A minibinder against CDP-paratose 2-epimerase

The target is a bacterial protein annotated as CDP-paratose 2-epimerase, of which this sequence may be one domain. Its site is a largely helical surface, with hydrophobic side chains bordered by arginines. The binder is a three-helix protein of 63 residues.

Target sequence: MDSLTFYRAGGSHHLVALQRFPLPPPEVFPLFADASNLEPMTPGWLRFRIRTEMPIFMGAGTLIEYRLRLWGVPVRWKTLIAKWDPPRSFVDEQIRGPYAEWVHVHTFTEKDGGTLMEDHVRYRLPLGWAGRLAHPVVRDRLRRIFLHRRAVVADLLEPGGRQAGVSLGPEAR

Starting binder: MTKEEKVILAIIKAIDEHPGMYLELYQEMVAIIKEALDDPKISEKTKKLLRKLLKRIEEEMAK

Modelled complex:
Amino acid sequence: MDSLTFYRAGGSHHLVALQRFPLPPPEVFPLFADASNLEPMTPGWLRFRIRTEMPIFMGAGTLIEYRLRLWGVPVRWKTLIAKWDPPRSFVDEQIRGPYAEWVHVHTFTEKDGGTLMEDHVRYRLPLGWAGRLAHPVVRDRLRRIFLHRRAVVADLLEPGGRQAGVSLGPEAR
Amino acid sequence: MTKEEKVILAIIKAIDEHPGMYLELYQEMVAIIKEALDDPKISEKTKKLLRKLLKRIEEEMAK
Repeated sequence: MDSLTFYRAGGSHHLVALQRFPLPPPEVFPLFADASNLEPMTPGWLRFRIRTEMPIFMGAGTLIEYRLRLWGVPVRWKTLIAKWDPPRSFVDEQIRGPYAEWVHVHTFTEKDGGTLMEDHVRYRLPLGWAGRLAHPVVRDRLRRIFLHRRAVVADLLEPGGRQAGVSLGPEAR
Repeated sequence: MTKEEKVILAIIKAIDEHPGMYLELYQEMVAIIKEALDDPKISEKTKKLLRKLLKRIEEEMAK
């Protein structure tokens, strides 16, 4: 069952997103490991753009820089791939950005010939009382980001029979 | 403008864009604002913005 849950533990906020796919982990993992797929997986209002020159070779130690827009303000975000264990998991962590802490664990578990993917983010907001005050808005934005990601990923991982449904090849009108 | 003040303005904008979306959380936000208004270390400029946000939230809660 697909889900998205928020909770607090150990002084941090957490979100856990679960999503099932009918494909086994070696067929799912590459979608999430390919940095060029990150921009389509984010909502347009975030204006998310990768700044690191492509292609990016993913692995432990890889640094990726992004630009995005928070509350009308351009923000730069830099993450580190802290762990890389295809096709089972990887971890990205914020090095520099809008959070006081951001650790994102991606896990891909085989279930019934398919995959159960888990996104587990542990995060904290900076600025003390102001961060606490902002958290309801940040949580809502994160919810919308991960719901958008879920919808796009479900569409991208449809079985290989999916076509545009219109003949757009050389004979298209 | 301080980072805290930018956050306050961003929250006001978020409520204006989606007024009912945060309804369940407004009481928590009011409690945090009231605690901050009682903090002598917070500047009056910042407190003025906190009062603006508080009024905005109270208007939504009254609906």

All structures and effects on binding described here are computed predictions, and none has been measured.

At the start, the binder's first two helices flank the target's stretch from W129 to V137, and its third helix adds contacts to W129 and L133. The loop after the first helix lies by the target's D140, and binder E35 forms a salt bridge with target R132. Each round edits the reference, the best design so far, and is compared with it.

In round 1, E17R/T46L is predicted to hinder binding. E17, in the binder's first helix, only grazes the target's R141, and arginine there finds no steady partner. T46, in the third helix, rests against the target's W129, while leucine hardly reaches it. A positive charge near R141 or poorer packing at W129 could each be responsible, and the pair is dropped.

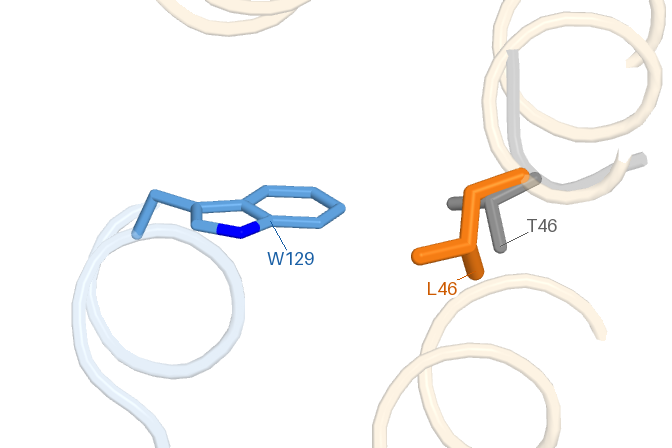
T46L beside target W129, with the old side chain in gray, the new one in orange and the target in blue. Throughout, dashed lines are the polar contacts of just the one model drawn; some don't hold up in repeat predictions, and the text doesn't count them.

Round 2 introduces E4H/I32Y, giving a weaker predicted binder than the reference. In the first helix, H4 keeps the glutamate's contacts with target W129 and A130 and adds a hydrogen bond to the backbone of L127. In the second, Y32 meets target R132 and L133 as isoleucine does. Elsewhere the binder gains contacts with P136, R141 and R144, but I11 and A14 leave V137 and the E35 salt bridge opens. The rings may shift the binder on the site, and neither is kept.

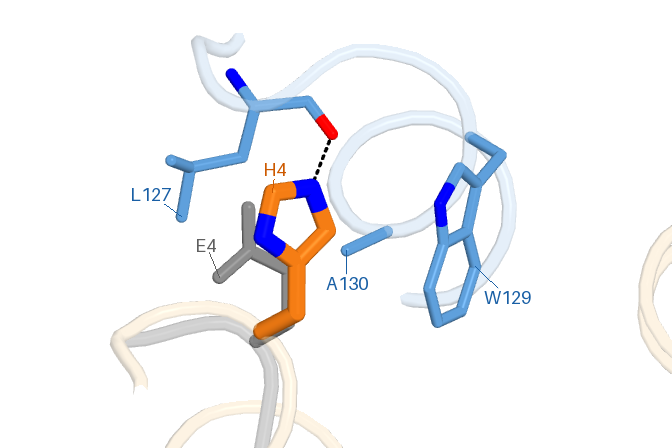
E4H with target L127, W129 and A130.

With I11L/L50F in round 3, binding probably deteriorates. I11, in the first helix, spans the target's L133, A134 and V137, whereas leucine reaches only L133. F50, in the third helix, adds L133 to its W129 contact. Binder E28 gains a salt bridge to R139, but E4, I8 and A10 lose their contacts with target tryptophans. The first helix seems less well seated, although either edit could cause this, and both are discarded.

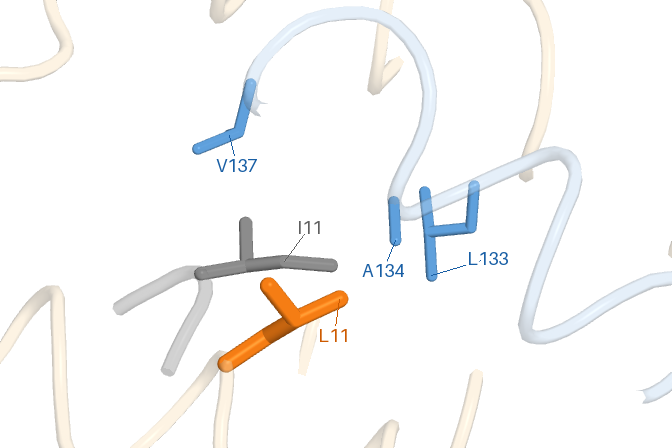
I11L with target L133, A134 and V137.

In round 4, V7L/M29A is expected to weaken binding. L7 extends the first helix's contact from target A130 to A134. In the second helix, however, alanine gives up the methionine's reach across target L133 and P136, and the E35 salt bridge is also lost. Removing that hydrophobic cover is a plausible cost, though it is not tested alone. The reference stays.

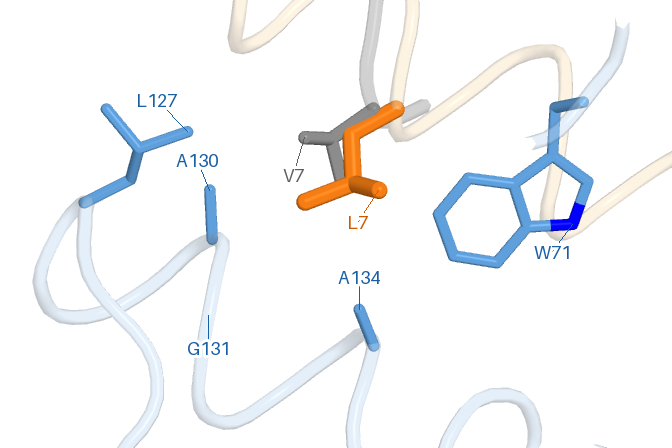
V7L among target W71, L127, A130, G131 and A134.

Round 5 brings L25Y, and a stronger predicted binder than the reference. Leucine at this second-helix position touches only the target's P136. Tyrosine retains that contact, lies against R139 and hydrogen-bonds to it. A longer side chain with a polar tip seems suited to this boundary between hydrophobic and charged surface. The gain comes despite loss of the E35 salt bridge, and L25Y enters the reference.

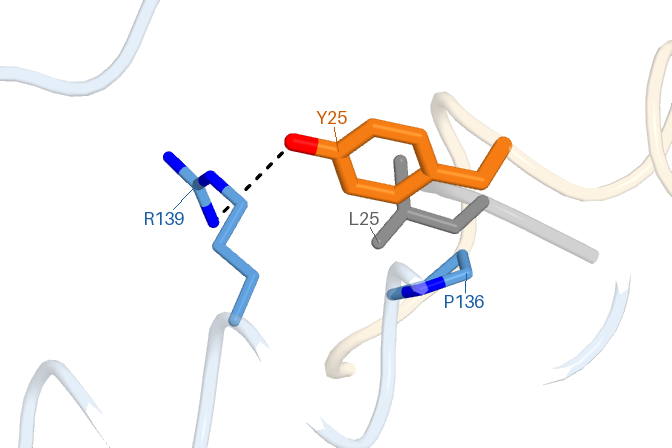
L25Y with target P136 and R139.

With K3W/A36Y in round 6, predicted binding deteriorates sharply. W3, near the start of the first helix, touches target L127 just as lysine does. Y36, in the second helix, keeps the alanine's contact with target W129 and adds a hydrogen bond to R132. These contacts do not explain so large a loss. The bulky rings may be hard to accommodate, and the pair is set aside.

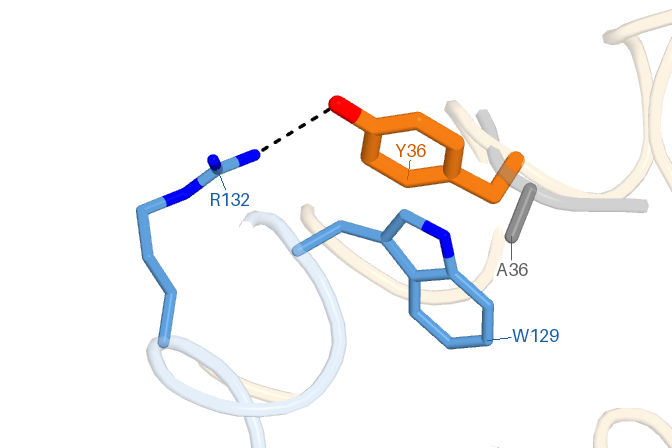
A36Y with target W129 and R132.

In round 7, I8V is predicted to be binding-neutral. Both residues reach from the first helix to the target's W129, so the extra carbon of isoleucine appears dispensable. As with any tie here, the reference is retained.

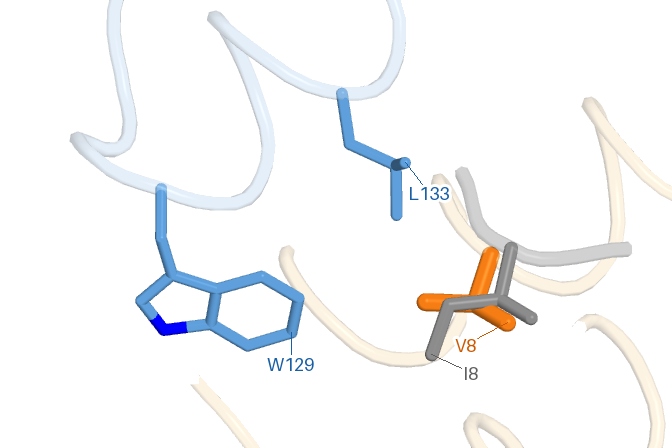
I8V with target W129 and L133.

Round 8 makes Y22P, yielding a binder predicted to outperform the reference. Y22, in the loop between the first two helices, covers target P136, V137 and D140, while proline only brushes D140. The new contacts appear elsewhere. Binder A14 trades V137 for W71 and hydrogen-bonds through its backbone to R141, and H18 meets W45, although I8 leaves W129. Removing the ring or stiffening the loop may let the binder settle toward these target residues. Y22P is carried forward.

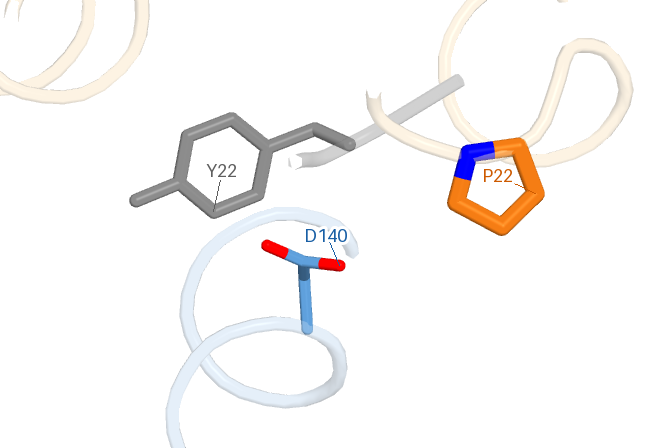
Y22P near target D140, with the old binder laid onto the new pose.

With A10S in round 9, binding probably persists unchanged. Serine in the first helix lies against the target's W71 as alanine does, and its hydroxyl finds no hydrogen bond across the interface. Either small residue seems to serve, and A10 remains.

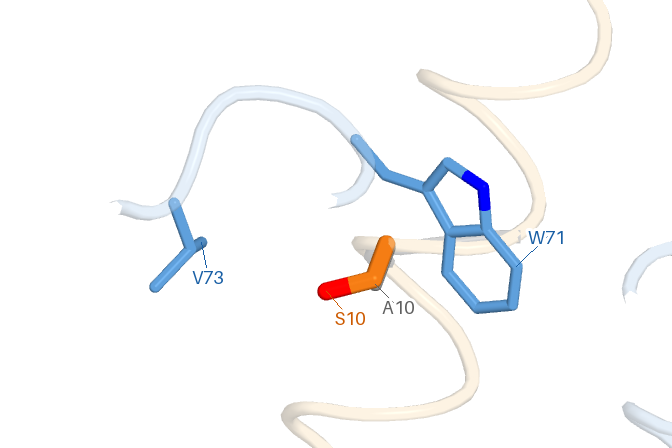
A10S with target W71 and V73.

In round 10, H18Q/G20E is predicted to help binding. Both positions lie in the binder's first loop. Q18 preserves the histidine's contacts with target W45, R141 and R144, including the hydrogen bond to R141, and adds a backbone bond to that arginine. G20 hardly meets R144, whereas the backbone of E20 hydrogen-bonds to it. Binder K13 also reaches target W71. The loop appears better anchored, and a negative charge should suit the neighbouring arginines. The edits join the reference together, their shares of the gain unresolved.

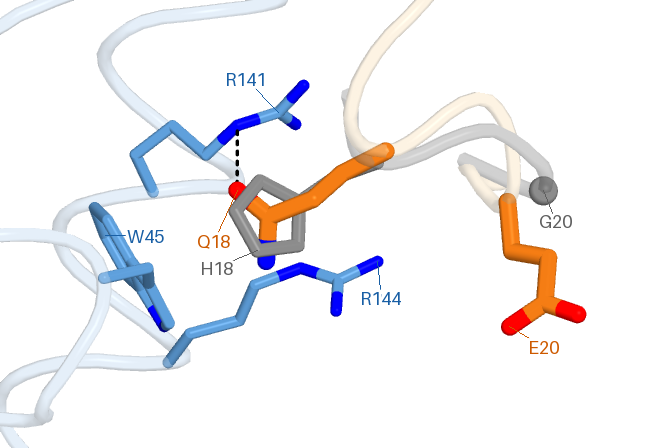
H18Q and G20E with target W45, R141 and R144.

Round 11 tests I32V, and predicts a binder comparable to the reference. Valine keeps the second helix's contacts with target R132 and L133, and binder A36 comes against W129. A smaller branched side chain evidently can cover this spot, but I32 stays.

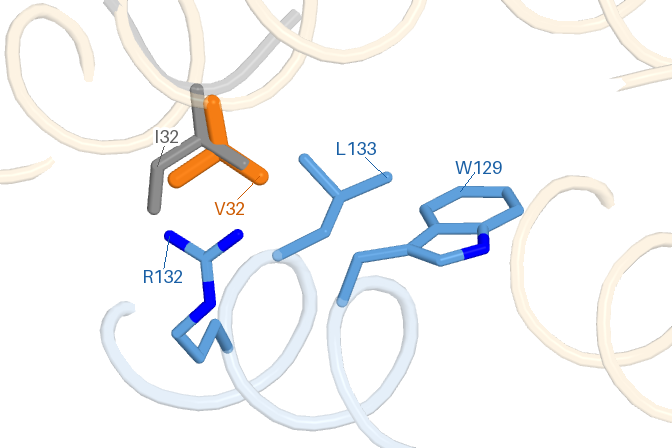
I32V with target W129, R132 and L133.

With E35Q in round 12, binding is likely to hold steady. In the current reference, E35 of the second helix again pairs with the target's R132. Glutamine makes no lasting contact, while binder A36 meets W129. The salt bridge seems to contribute little, perhaps because water competes for such charges. The edit is not adopted.

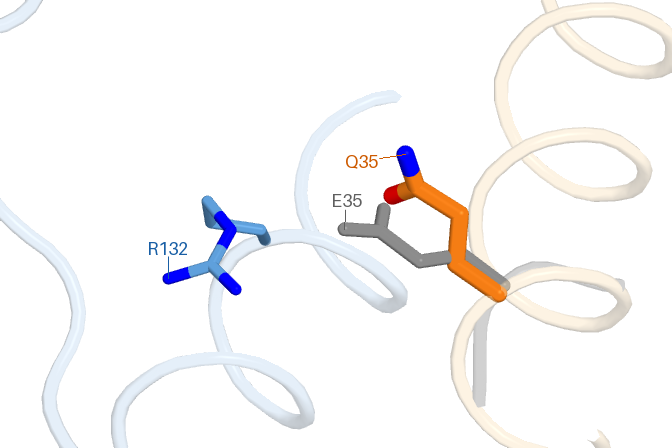
E35Q with target R132.

In round 13, Y25R/E28D is modelled as binding-neutral. R25 still lies along target P136 and R139, but loses the tyrosine's D140 contact and hydrogen bond, and brings a like charge close to R139. D28, a turn along the second helix, keeps P136 but loses the glutamate's salt bridge to R139. The tie suggests that reaching across P136 and R139 matters more than these polar bonds, although the edits could offset each other. Neither is kept.

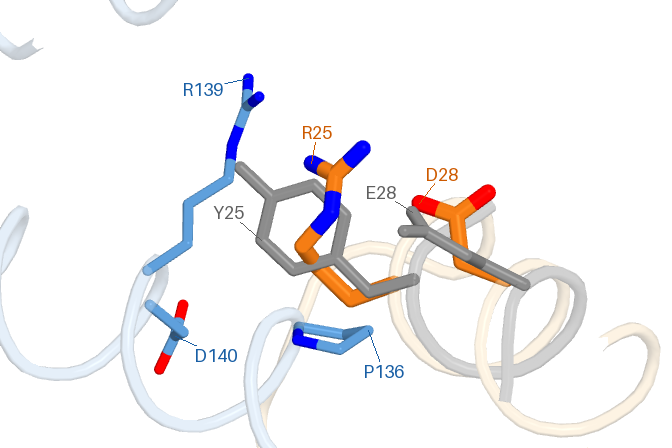
Y25R and E28D with target P136, R139 and D140.

Round 14 makes E20K, giving a predicted binder weaker than the reference. The loop's backbone bond to target R144 disappears, and lysine finds no steady contact. Binder A14 and Q18 also lose their backbone bonds to R141, and Q18 leaves W45. Repulsion from the arginines plausibly displaces the loop, so a side chain's charge can matter even when the bonds run through the backbone. E20 is retained.

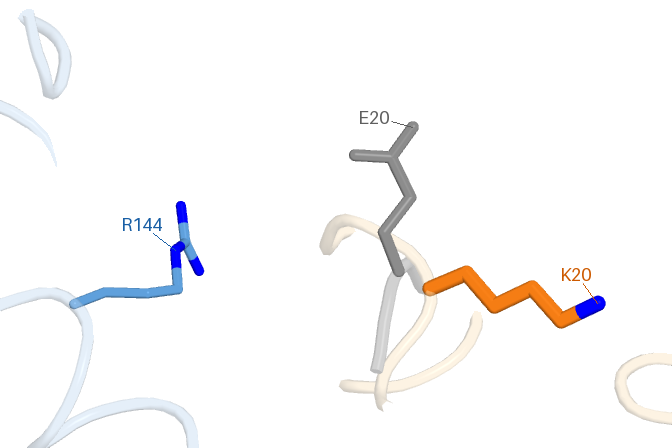
E20K with target R144.

With I11V in round 15, predicted binding stays about the same. Valine keeps target A134 and releases L133, while binder I8 returns to W129. Valine shares the branching of isoleucine next to the backbone, which the leucine of round 3 lacks, but that round's second edit prevents a firm rule. I11 remains.

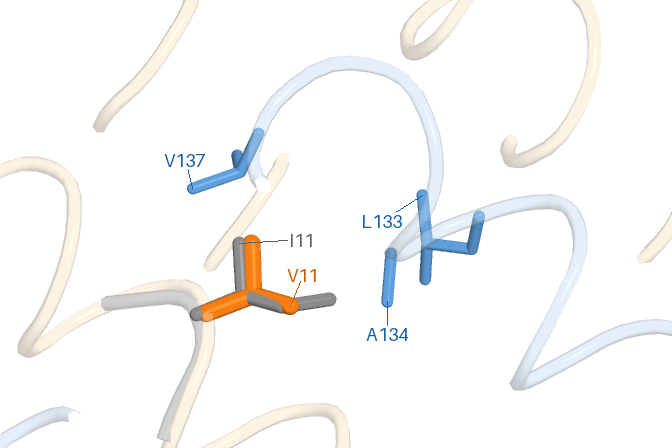
I11V with target L133, A134 and V137.

In round 16, Q18L is expected to leave binding unaffected. Leucine in the loop loses target R144 and the side-chain hydrogen bond to R141, yet still meets W45 and R141 and keeps the backbone bond. Packing and backbone placement appear to count for more than the amide. Q18 stays.

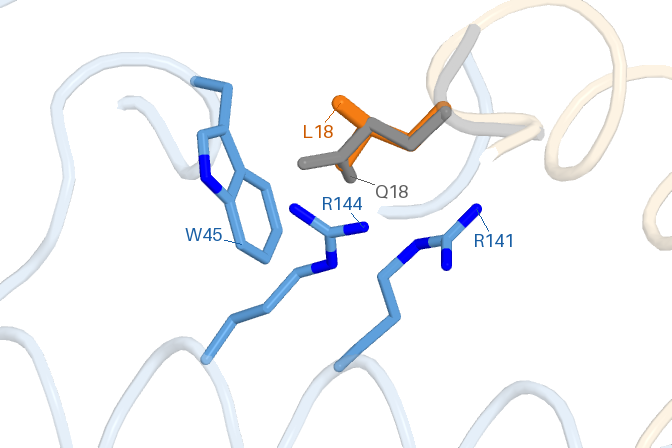
Q18L with target W45, R141 and R144.

Round 17 introduces E28A, for a binder predicted to match the reference. Alanine in the second helix forfeits the salt bridge to target R139 and most of the contact with P136. In agreement with round 13, this ion pair appears optional, and the reference is unchanged.

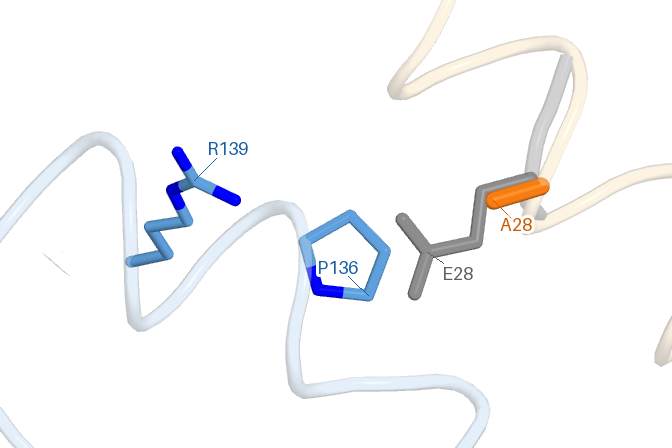
E28A with target P136 and R139.

The best design is the reference from round 10, carrying H18Q/G20E/Y22P/L25Y. It is predicted to bind far better than the starting binder, with a confidently modelled interface.

Final binder: MTKEEKVILAIIKAIDEQPEMPLEYYQEMVAIIKEALDDPKISEKTKKLLRKLLKRIEEEMAK

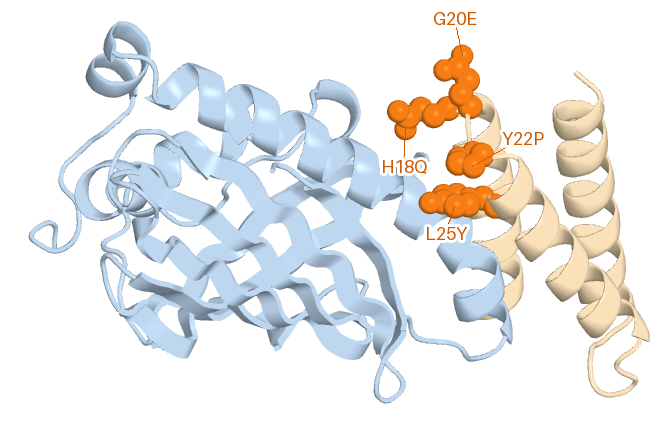
The final complex, with the target in pale blue, the binder in pale orange and side chains that differ from the start as orange spheres.

The predictions favor a binder that covers the target's hydrophobic stretch with mostly aliphatic side chains. Binder V7 and I11 meet A130 and A134, M29, I32, I33 and L53 surround L133, and I42, T46 and L50 meet W129. Valine is tolerated at 8, 11 and 32, and small residues at 10 and 14 sit against target W71. The gains lie toward the target's arginines: a long side chain such as tyrosine at binder position 25 across P136 and R139, proline at 22, and a loop whose backbone bonds to R141 and R144, with glutamate at 20 and glutamine or leucine at 18 against W45.

The salt bridges from binder positions 28 and 35 appear expendable. The predictions disfavor lysine at 20 and, on the less certain evidence of paired edits, arginine at 17, alanine at 29 and larger side chains crowded around the target's L127, W129 and L133.